# Editing an antibody Fv against a Bdellovibrionota helix-turn-helix transcriptional regulator

Target, the regulator or one domain of it: MSKIKLQDILKVELKVRKLTLNSLAKECSIPPSVLHGWLHGTLPSAKNLHHVKTLSEHLEISIDKLLFGGRASEQQKLILFQSTFTDGKAQYKVTVEKIN

Starting Fv: VH: QVQLKQSGPGLVQPSQSLSITCTVSGFPVSKAYYHWVRQSPGKGLEWLGVIDRKGDTKYNTPFTSRLSINKDNSKSQVFFKMNSLQSNDTAIYYCARTVLSNDNYFAYWGQGTLVTVSA VL: DILLTQSPVILSVSPGERVSFSCRASQSIDQRLHWYQQRTNGSPRLLIKYASISMDGIPSRFSGSGSGTDFTLSINSVESEDIADYYCQQAESLPLTFGAGTKLELK

This is the structural model for those sequences.
Amino acid sequence: MSKIKLQDILKVELKVRKLTLNSLAKECSIPPSVLHGWLHGTLPSAKNLHHVKTLSEHLEISIDKLLFGGRASEQQKLILFQSTFTDGKAQYKVTVEKIN
Amino acid sequence: QVQLKQSGPGLVQPSQSLSITCTVSGFPVSKAYYHWVRQSPGKGLEWLGVIDRKGDTKYNTPFTSRLSINKDNSKSQVFFKMNSLQSNDTAIYYCARTVLSNDNYFAYWGQGTLVTVSA
Amino acid sequence: DILLTQSPVILSVSPGERVSFSCRASQSIDQRLHWYQQRTNGSPRLLIKYASISMDGIPSRFSGSGSGTDFTLSINSVESEDIADYYCQQAESLPLTFGAGTKLELK
């Protein structure tokens, strides 16, 4: 099950840009109440989902990164083992992942 | 998909003017900020100025007396003009776009226009 | 103006090695530092915005870190297509300024 990261990502994007929520809402033409809800953990609904696309375009972040932090399938994978070693000529990385 | 296409390369005589047109597609010109950056062997990458959504400009201090940036929203074009060119103005000139206020990072660049100022 | 000092000037490495690019600002710029790749005859390509946020389509081997004055771009396993010049750019104040670049070359 994918974890929604919109709240966390929106917080980071506002912080790094030094933008207020109201300023971002105005620049994107998104109702401030929608962004306020998302910033405080409300999930997108069918009625406001199109604003996710608008936000994605203005922040220049893919919808996948905006909602899920990127590569949604990789957020679900579980790494059971990872190690790096060398045979003296090359460096090797072994990763064992749970597929299902 | 946003694209910025610049007018072709130029040969400019000393003391003459340079004009470059940046034609924008895939995003309304009126909703973004457009910057000009040049790249030369002597000074590397150098920010020249910006035009905001309202058409107001800010220029890097050495260029304020000779640089003019304008735009035409209906033609989706941004115009760069620089007067009184000298040999050290030889560079590749780029237009670049930002979307939000204070973004000042450039995800979209024009292809560049090589400008050579003859000796 | 905020000066950005990039080091080293040239990085020569073998494929598969980890490399790090350094950028140091003359004053604090918080996280307002961006990294670009420029291949021969190409326009700059934005890799990392705000010190650590990767742009869409950038390979996961690229990462950025830092805040304040010291910043690092890393490639955890260099590939041949990574041959390019790498530039940092500050966005804290106008005029926007760039570092002088680091050239990455493969042995």
């Amino acid at each position: 099950m994918s974890k929604i990261k919109l709240q966390d990502i929106l917080k980071v994007e506002l912080k790094v840009r030094k933008l207020t929520l109201n300023s971002l809402a105005k620049e994107c033409s998104i109702p401030p109440s929608v962004l306020h809800g998302w910033l405080h953990g409300t999930l997108p609904s069918a009625k406001n989902l199109h604003h996710v696309k608008t936000l994605s375009e203005h922040l220049e972040i893919s919808i996948d990164k905006l909602l899920f932090g990127g590569r949604a399938s990789e957020q679900q994978k579980l790494i059971l083992f990872q190690s790096t070693f060398t045979d003296g000529k090359a460096q090797y990385k072994v990763t064992v992942e749970k597929i299902n | 998909q946003v694209q910025l296409k610049q007018s072709g390369p130029g040969l400019v005589q000393p003391s003459q003017s340079l004009s470059i047109t940046c034609t924008v597609s895939g995003f309304p010109v009126s909703k973004a900020y457009y910057h000009w950056v040049r790249q030369s062997p002597g000074k590397g990458l150098e920010w020249l100025g910006v035009i905001d959504r309202k058409g107001d400009t800010k220029y890097n201090t050495p260029f304020t007396s000779r640089l003019s940036i304008n735009k035409d929203n209906s033609k989706s074009q941004v115009f760069f003009k620089m007067n009184s060119l000298q040999s050290n103005d030889t560079a590749i000139y780029y237009c670049a776009r930002t979307v939000l206020s204070n973004d000042n990072y450039f995800a979209y660049w024009g292809q560049g226009t090589l400008v050579t100022v003859s000796a | 103006d905020i000066l950005l000092t990039q080091s080293p000037v040239i990085l020569s490495v073998s494929p598969g090695e980890r490399v790090s690019f350094s950028c140091r600002a003359s004053q604090s710029i918080d996280q307002r530092l961006h990294w670009y790749q420029q291949r021969t005859n190409g326009s700059p390509r934005l890799l990392i915005k705000y010190a650590s946020i990767s742009m869409d389509g950038i390979p996961s081997r690229f990462s950025g870190s830092g805040s304040g004055t010291d910043f690092t771009l890393s490639i955890n396993s260099v590939e041949s297509e990574d041959i390019a010049d790498y530039y940092c750019q500050q966005a804290e104040s106008l005029p926007l300024t760039f570092g002088a670049g680091t050239k990455l070359e493969l042995k």

The site combined the target's helical residues E13, V16, R17, L24, E27, H58, L59 and K65 with loop residues K18, E60 and S62. Heavy-chain CDR-H3 lay across R17, L24, E27, H58 and E60, while the light chain met E13, V16 to K18, S62 and K65. Numbering runs sequentially along each chain, without an antibody scheme.

All structures and outcomes here were predicted, and none was measured. Each variant was compared with the parent sequence, the best design up to that point.

## 1. Light-chain R32Y and Y50W

With R32Y and Y50W, predicted binding was reduced. Light-chain Y32 removed a positive charge beside the target's K18 and hydrogen-bonded to the backbone of V16 instead of R17. Light-chain W50 still rested against the target's V16 and R17, but light-chain D30 lost its salt bridge to K18. The larger rings may have disturbed this patch.

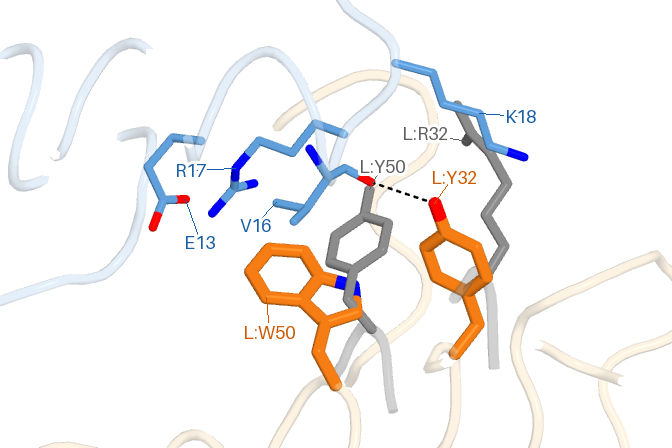
Light-chain R32Y and Y50W near the target's V16, R17 and K18, with old side chains gray, new ones orange and target residues blue. Each close-up shows one of several predicted models, with close polar atoms joined by dashes; the text counts only contacts that most of the models share.

## 2. Heavy-chain Y34F and D56K

Y34F and D56K left predicted binding essentially unchanged. Neither position, in CDR-H1 and CDR-H2 respectively, touched the target consistently before or after, which probably explains the tolerance. Light-chain R32 lost its hydrogen bond to the target's R17 backbone at no evident cost.

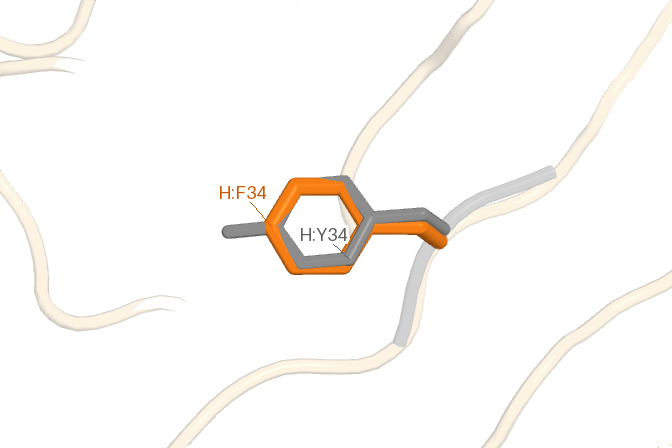
Heavy-chain Y34F, with no target residue close enough to draw.

## 3. Heavy-chain R97T and S101G, light-chain D30Y and Y50W

This variant came out far behind in the prediction, and its position on the target was uncertain. The edits removed the side chains behind two salt bridges: heavy-chain R97 to the target's E60, and light-chain D30 to K18. Heavy-chain S101's hydroxyl, which had bonded to the target's E27, went too, and light-chain 50 grew. No single loss could be blamed.

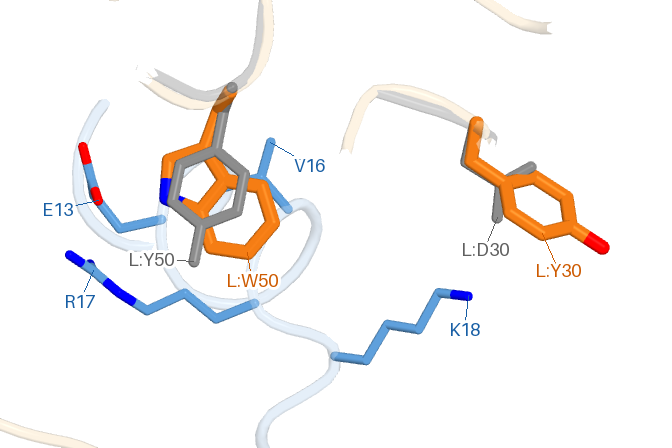
Light-chain D30Y and Y50W laid onto the parent's pose, near the target's V16, R17 and K18.

## 4. Heavy-chain R53H and R97S, light-chain Y50F and E92K

Predicted binding was greatly reduced, with no dependable model of the complex. In the parent sequence, heavy-chain R53 and R97 had paired with the target's E27 and E60, and light-chain E92 with K18. Weakening, removing or reversing these complementary charges plausibly mattered more than dropping the hydroxyl of light-chain Y50.

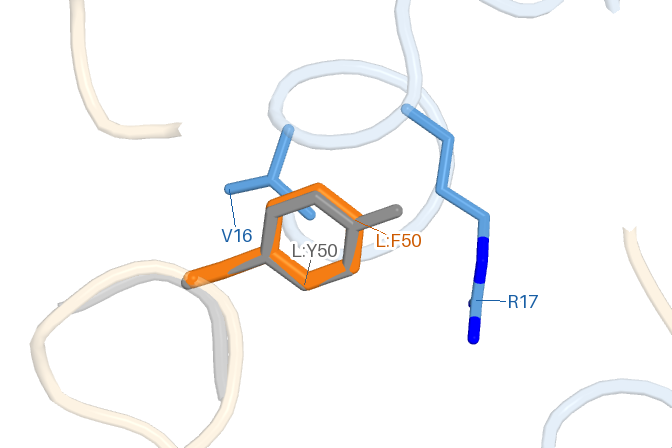
Light-chain Y50F laid onto the parent's pose, beside the target's V16 and R17.

## 5. Heavy-chain R97L, light-chain R32K and D56Y

These edits put the variant far behind in the prediction and left its placement unresolved. Leucine could not reproduce heavy-chain R97's salt bridge to the target's E60. Light-chain K32 kept the positive charge, while Y56 replaced an aspartate that had hydrogen-bonded to the target's S62. Heavy-chain R97 was the common loss in variants 3 to 5, which suggested an anchoring role without isolating it.

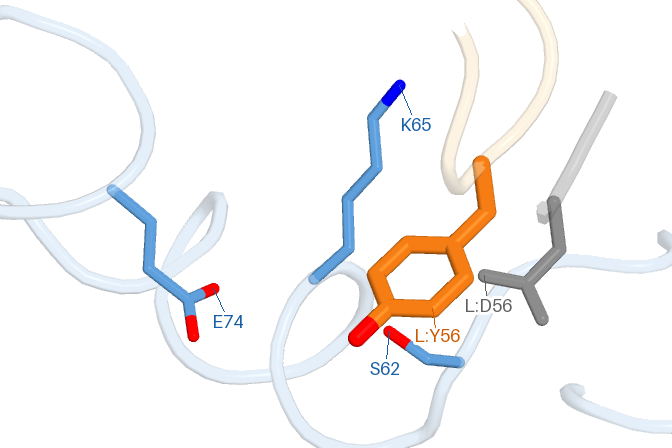
Light-chain D56Y near the target's S62, K65 and E74.

## 6. Heavy-chain V99I, S101R and Y105L

These CDR-H3 edits came out about level in the prediction. Heavy-chain I99 preserved valine's packing against the target's H58 and E60. Heavy-chain R101 only grazed the target's E27, and L105 gave up tyrosine's hydrogen bonds to R17, E60 and the L59 backbone. A new hydrogen bond from heavy-chain Y33 to the target's E27 may have partly compensated.

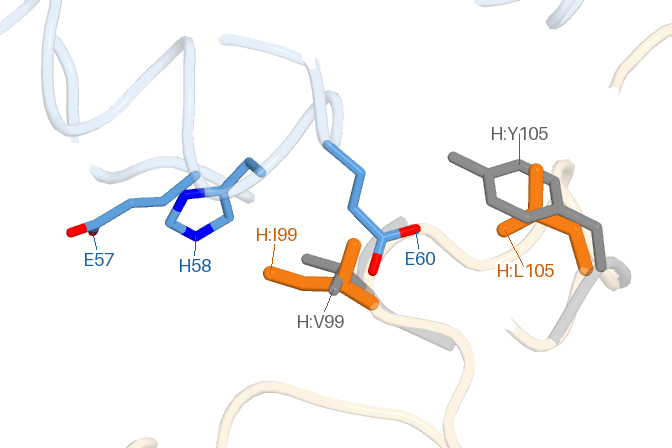
Heavy-chain V99I and Y105L near the target's E57, H58 and E60, with the parent laid onto the new pose.

## 7. Light-chain D30Y and D56Y

The paired tyrosines came out behind in the prediction. Light-chain Y30 made no lasting contact where aspartate had bridged to the target's K18, and Y56 leaned on the target's S62 without the former hydrogen bond. Light-chain R32 also lost its backbone partner, the target's R17. Ring surface seemed a poor substitute for carboxylates facing these polar residues.

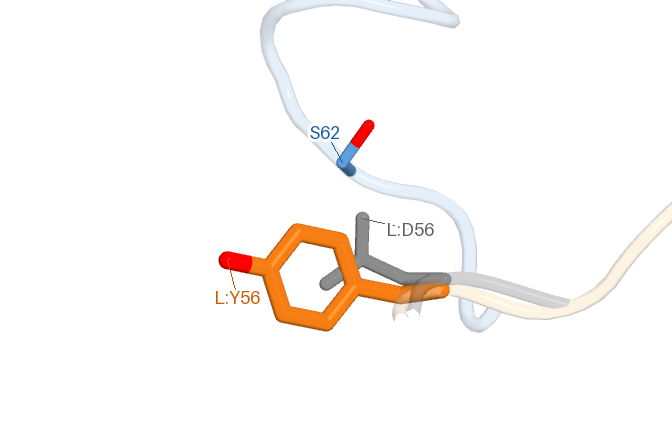
Light-chain D56Y beside the target's S62, with the parent laid onto the new pose.

## 8. Heavy-chain S101G and light-chain Y50F

Predicted binding was about the same with S101G and Y50F. Light-chain F50 kept the packing on the target's V16 and R17, so the hydroxyl appeared dispensable. Heavy-chain G101 lost serine's hydrogen bonds to the target's E27, while heavy-chain R53 gained one to that residue's backbone. Heavy-chain L100 and Y105 loosened their hold on the target's R17 without a net penalty.

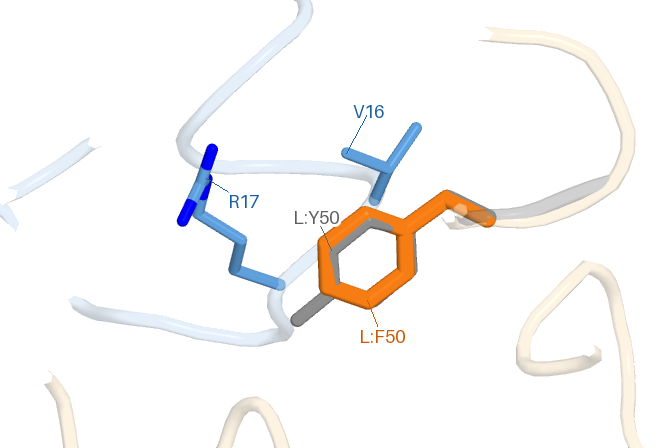
Light-chain Y50F beside the target's V16 and R17, with the parent laid onto the new pose.

## 9. Heavy-chain A107P and Y108H, light-chain R32Q

Predicted binding was improved, and all three edits entered the parent sequence. Heavy-chain P107 packed against the target's E60 and H108 hydrogen-bonded to it, where both predecessors had made only glancing contact. Heavy-chain Y105, however, lost its bonds to the target's L59 and E60. Light-chain Q32 bonded to the target's V16 backbone and removed the like charge beside K18. Relieving that repulsion may have helped, but the credit could not be divided.

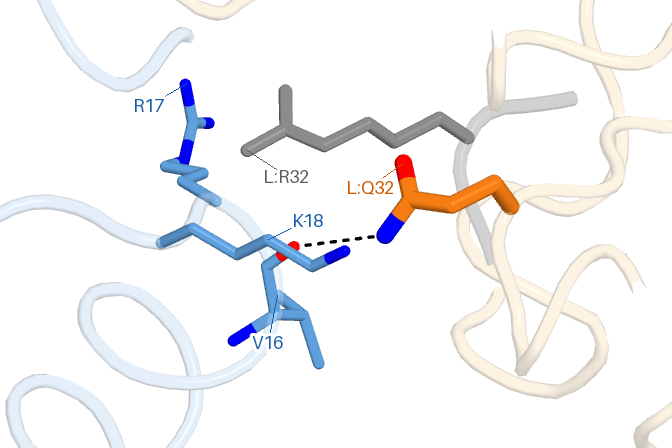
Light-chain R32Q near the target's V16, R17 and K18.

## 10. Heavy-chain L100S and light-chain D56Y

L100S with D56Y fell far behind in the prediction, with no reliable binding arrangement. Heavy-chain L100 had nestled among the target's R17, L24, E27 and H58, a space that small, polar serine could hardly fill. Light-chain D56 had hydrogen-bonded to the target's S62. D56Y had accompanied a smaller decline in variant 7, so losing the leucine probably contributed heavily.

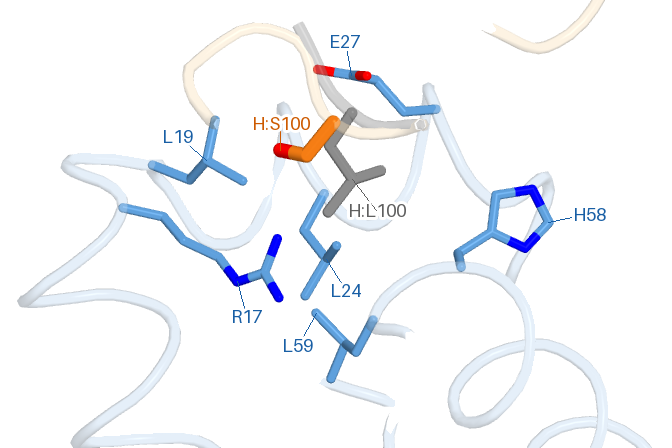
Heavy-chain L100S laid onto the parent's pose, among the target's R17, L19, L24, E27 and H58.

## 11. Heavy-chain S101N and light-chain E92P

These edits reduced predicted binding. Heavy-chain N101 kept only its backbone hydrogen bond to the target's E27, and light-chain P92 lost glutamate's faint contact with K18. Heavy-chain N102 and light-chain Q32 also lost bonds to the target's K18 and V16 backbones. Since heavy-chain 101 had tolerated other replacements, proline reshaping CDR-L3 was a plausible cause.

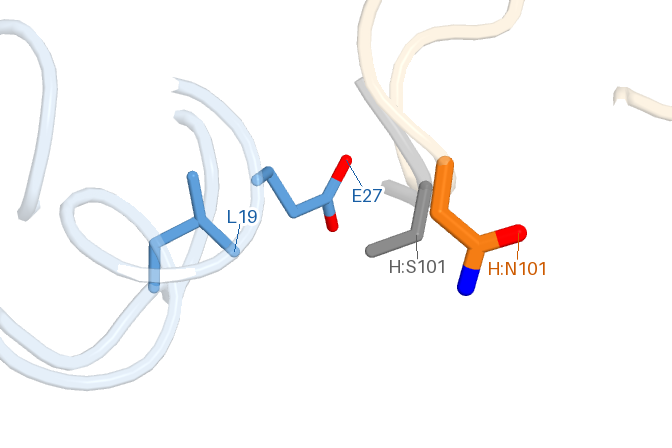
Heavy-chain S101N near the target's L19 and E27.

## 12. Light-chain Q32M and Y50S

Q32M and Y50S brought a large reduction in predicted binding. Light-chain M32, lacking glutamine's amide, lost the hydrogen bond to the target's V16 backbone and only brushed V16 and K18. Light-chain S50 still touched the target's V16 but no longer covered R17. The pair thus removed both polar and aromatic contact from one helix end.

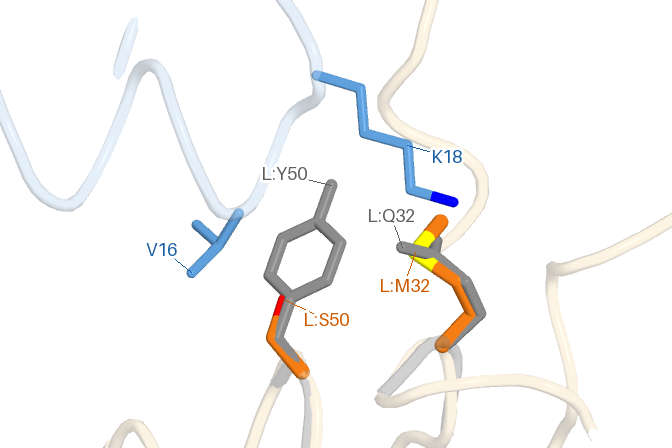
Light-chain Q32M and Y50S near the target's V16 and K18, with the parent laid onto the new pose.

## 13. Light-chain D56E and L94K

This variant came out ahead in the prediction, and both edits were carried forward. Light-chain E56 kept aspartate's hydrogen bonds to the target's S62 and its packing on S62 and K65. Light-chain 94 had no stable target contact as either residue. Elsewhere, heavy-chain P107 eased off the target's E60, and light-chain S54 lost its bond to K65. The contacts did not explain the gain.

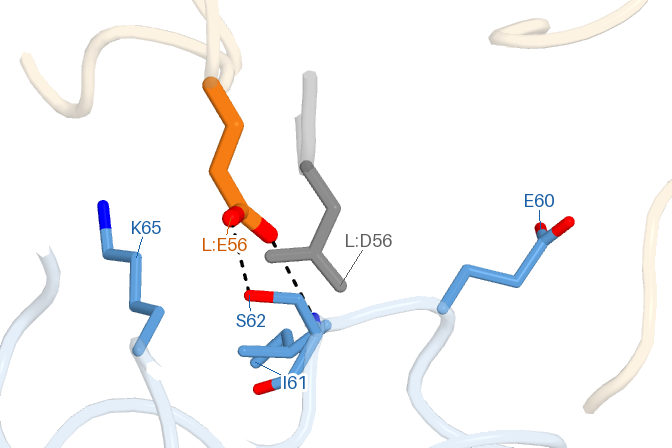
Light-chain D56E near the target's E60, S62 and K65.

## 14. Heavy-chain N102Y and H108Y, light-chain Q32F and E56D

Predicted binding was sharply reduced. Heavy-chain Y102 lay against the target's L19 and E27 but lost asparagine's bonds to the R17 and K18 backbones. Heavy-chain Y108 lost the hydrogen bond to the target's E60, and light-chain F32 the one to V16. Light-chain D56 gained a salt bridge to the target's K65, while light-chain E92 lost one to K18. The added rings may have crowded the site, since heavy-chain L100 also slipped off the target's L24.

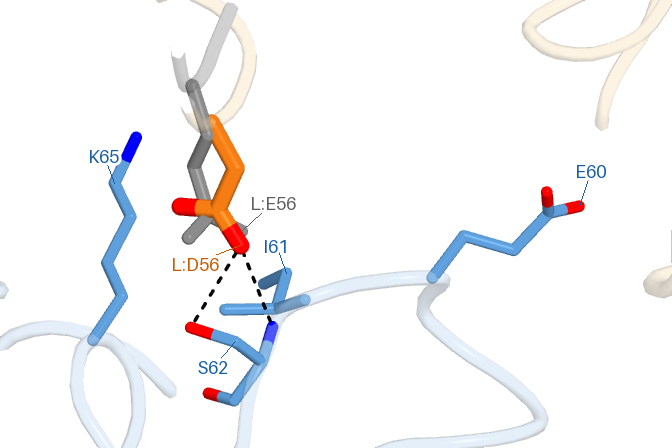
Light-chain E56D near the target's E60, S62 and K65.

## 15. Heavy-chain D103K and light-chain A91G

D103K with A91G landed far behind in the prediction. Heavy-chain D103 had formed a salt bridge with the target's R17 while sitting near the like-charged E60; lysine engaged neither. Heavy-chain N102 also lost its bond to the target's K18 backbone. Light-chain 91 had no persistent target contact either way, though glycine may have loosened CDR-L3. Neither edit's share was clear.

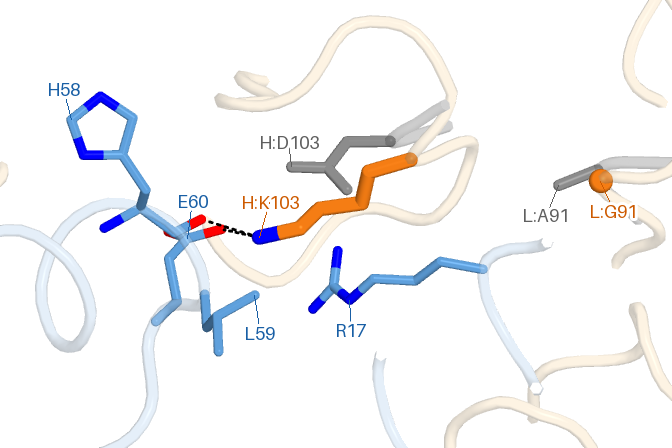
Heavy-chain D103K and light-chain A91G, with the target's R17, H58, L59 and E60.

## 16. Heavy-chain N102T, D103K, P107A and H108K

Together these edits improved predicted binding, and all were kept. Heavy-chain T102 and K103 gave up their predecessors' contacts with the target's R17 to L19 stretch, and A107 and K108 only skimmed E60. Heavy-chain S101 also released the target's E27. In exchange, heavy-chain F27 packed on the target's E57 and H58, and heavy-chain Y33 hydrogen-bonded to E27. This shift toward CDR-H1 may explain the gain, and the effect of D103K evidently depended on its companions.

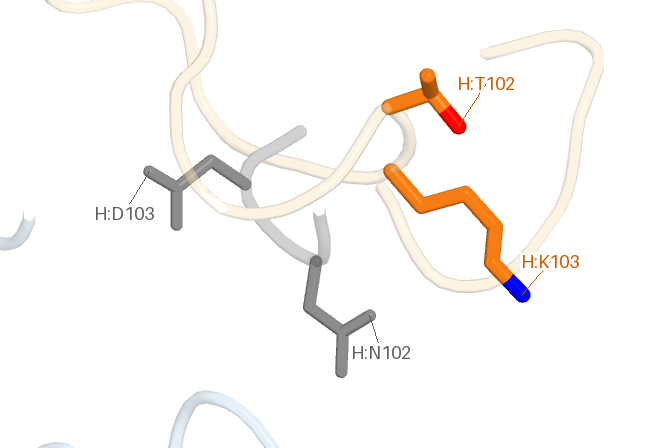
Heavy-chain N102T and D103K, with the parent laid onto the new pose and no target residue close enough to draw.

## The final design and what the target favors

Variant 16 was the best overall, far ahead of the start in the prediction and with a confidently modelled interface. It differed from the start by heavy-chain N102T, D103K and Y108K and light-chain R32Q, D56E and L94K.

Final Fv: VH: QVQLKQSGPGLVQPSQSLSITCTVSGFPVSKAYYHWVRQSPGKGLEWLGVIDRKGDTKYNTPFTSRLSINKDNSKSQVFFKMNSLQSNDTAIYYCARTVLSTKNYFAKWGQGTLVTVSA VL: DILLTQSPVILSVSPGERVSFSCRASQSIDQQLHWYQQRTNGSPRLLIKYASISMEGIPSRFSGSGSGTDFTLSINSVESEDIADYYCQQAESKPLTFGAGTKLELK

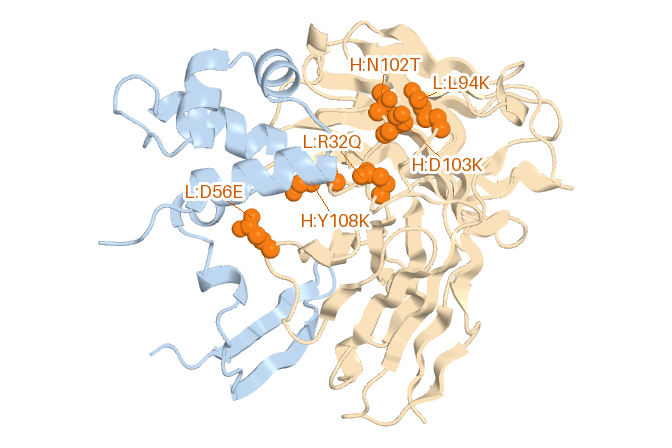
The final complex, with the target pale blue, the binder pale orange and side chains that differ from the start as orange spheres.

The predictions favored a hydrophobic center ringed by matched charges, although every variant combined edits, so individual roles remained inferences. At the center, heavy-chain L100 packed among the target's R17, L19, L24, E27 and H58, with a branched side chain at heavy-chain 99 against H58 and E60. Around it, heavy-chain R97 and R53 paired with the target's E60 and E27, light-chain D30 and E92 with K18, and light-chain K49 with E13.

The favored light chain also carried tyrosine or phenylalanine at 50 over the target's V16 and R17, neutral glutamine at 32 for the V16 backbone, and a carboxylate at 56 for S62. Heavy-chain 101 and 105 appeared more forgiving, while heavy-chain 102, 103, 107 and 108 were best judged together as a loop.

The predictions argued against replacing heavy-chain R97, shrinking heavy-chain L100 or light-chain Y50 to serine, and putting aromatic rings in place of the polar side chains at light-chain 30, 32 and 56.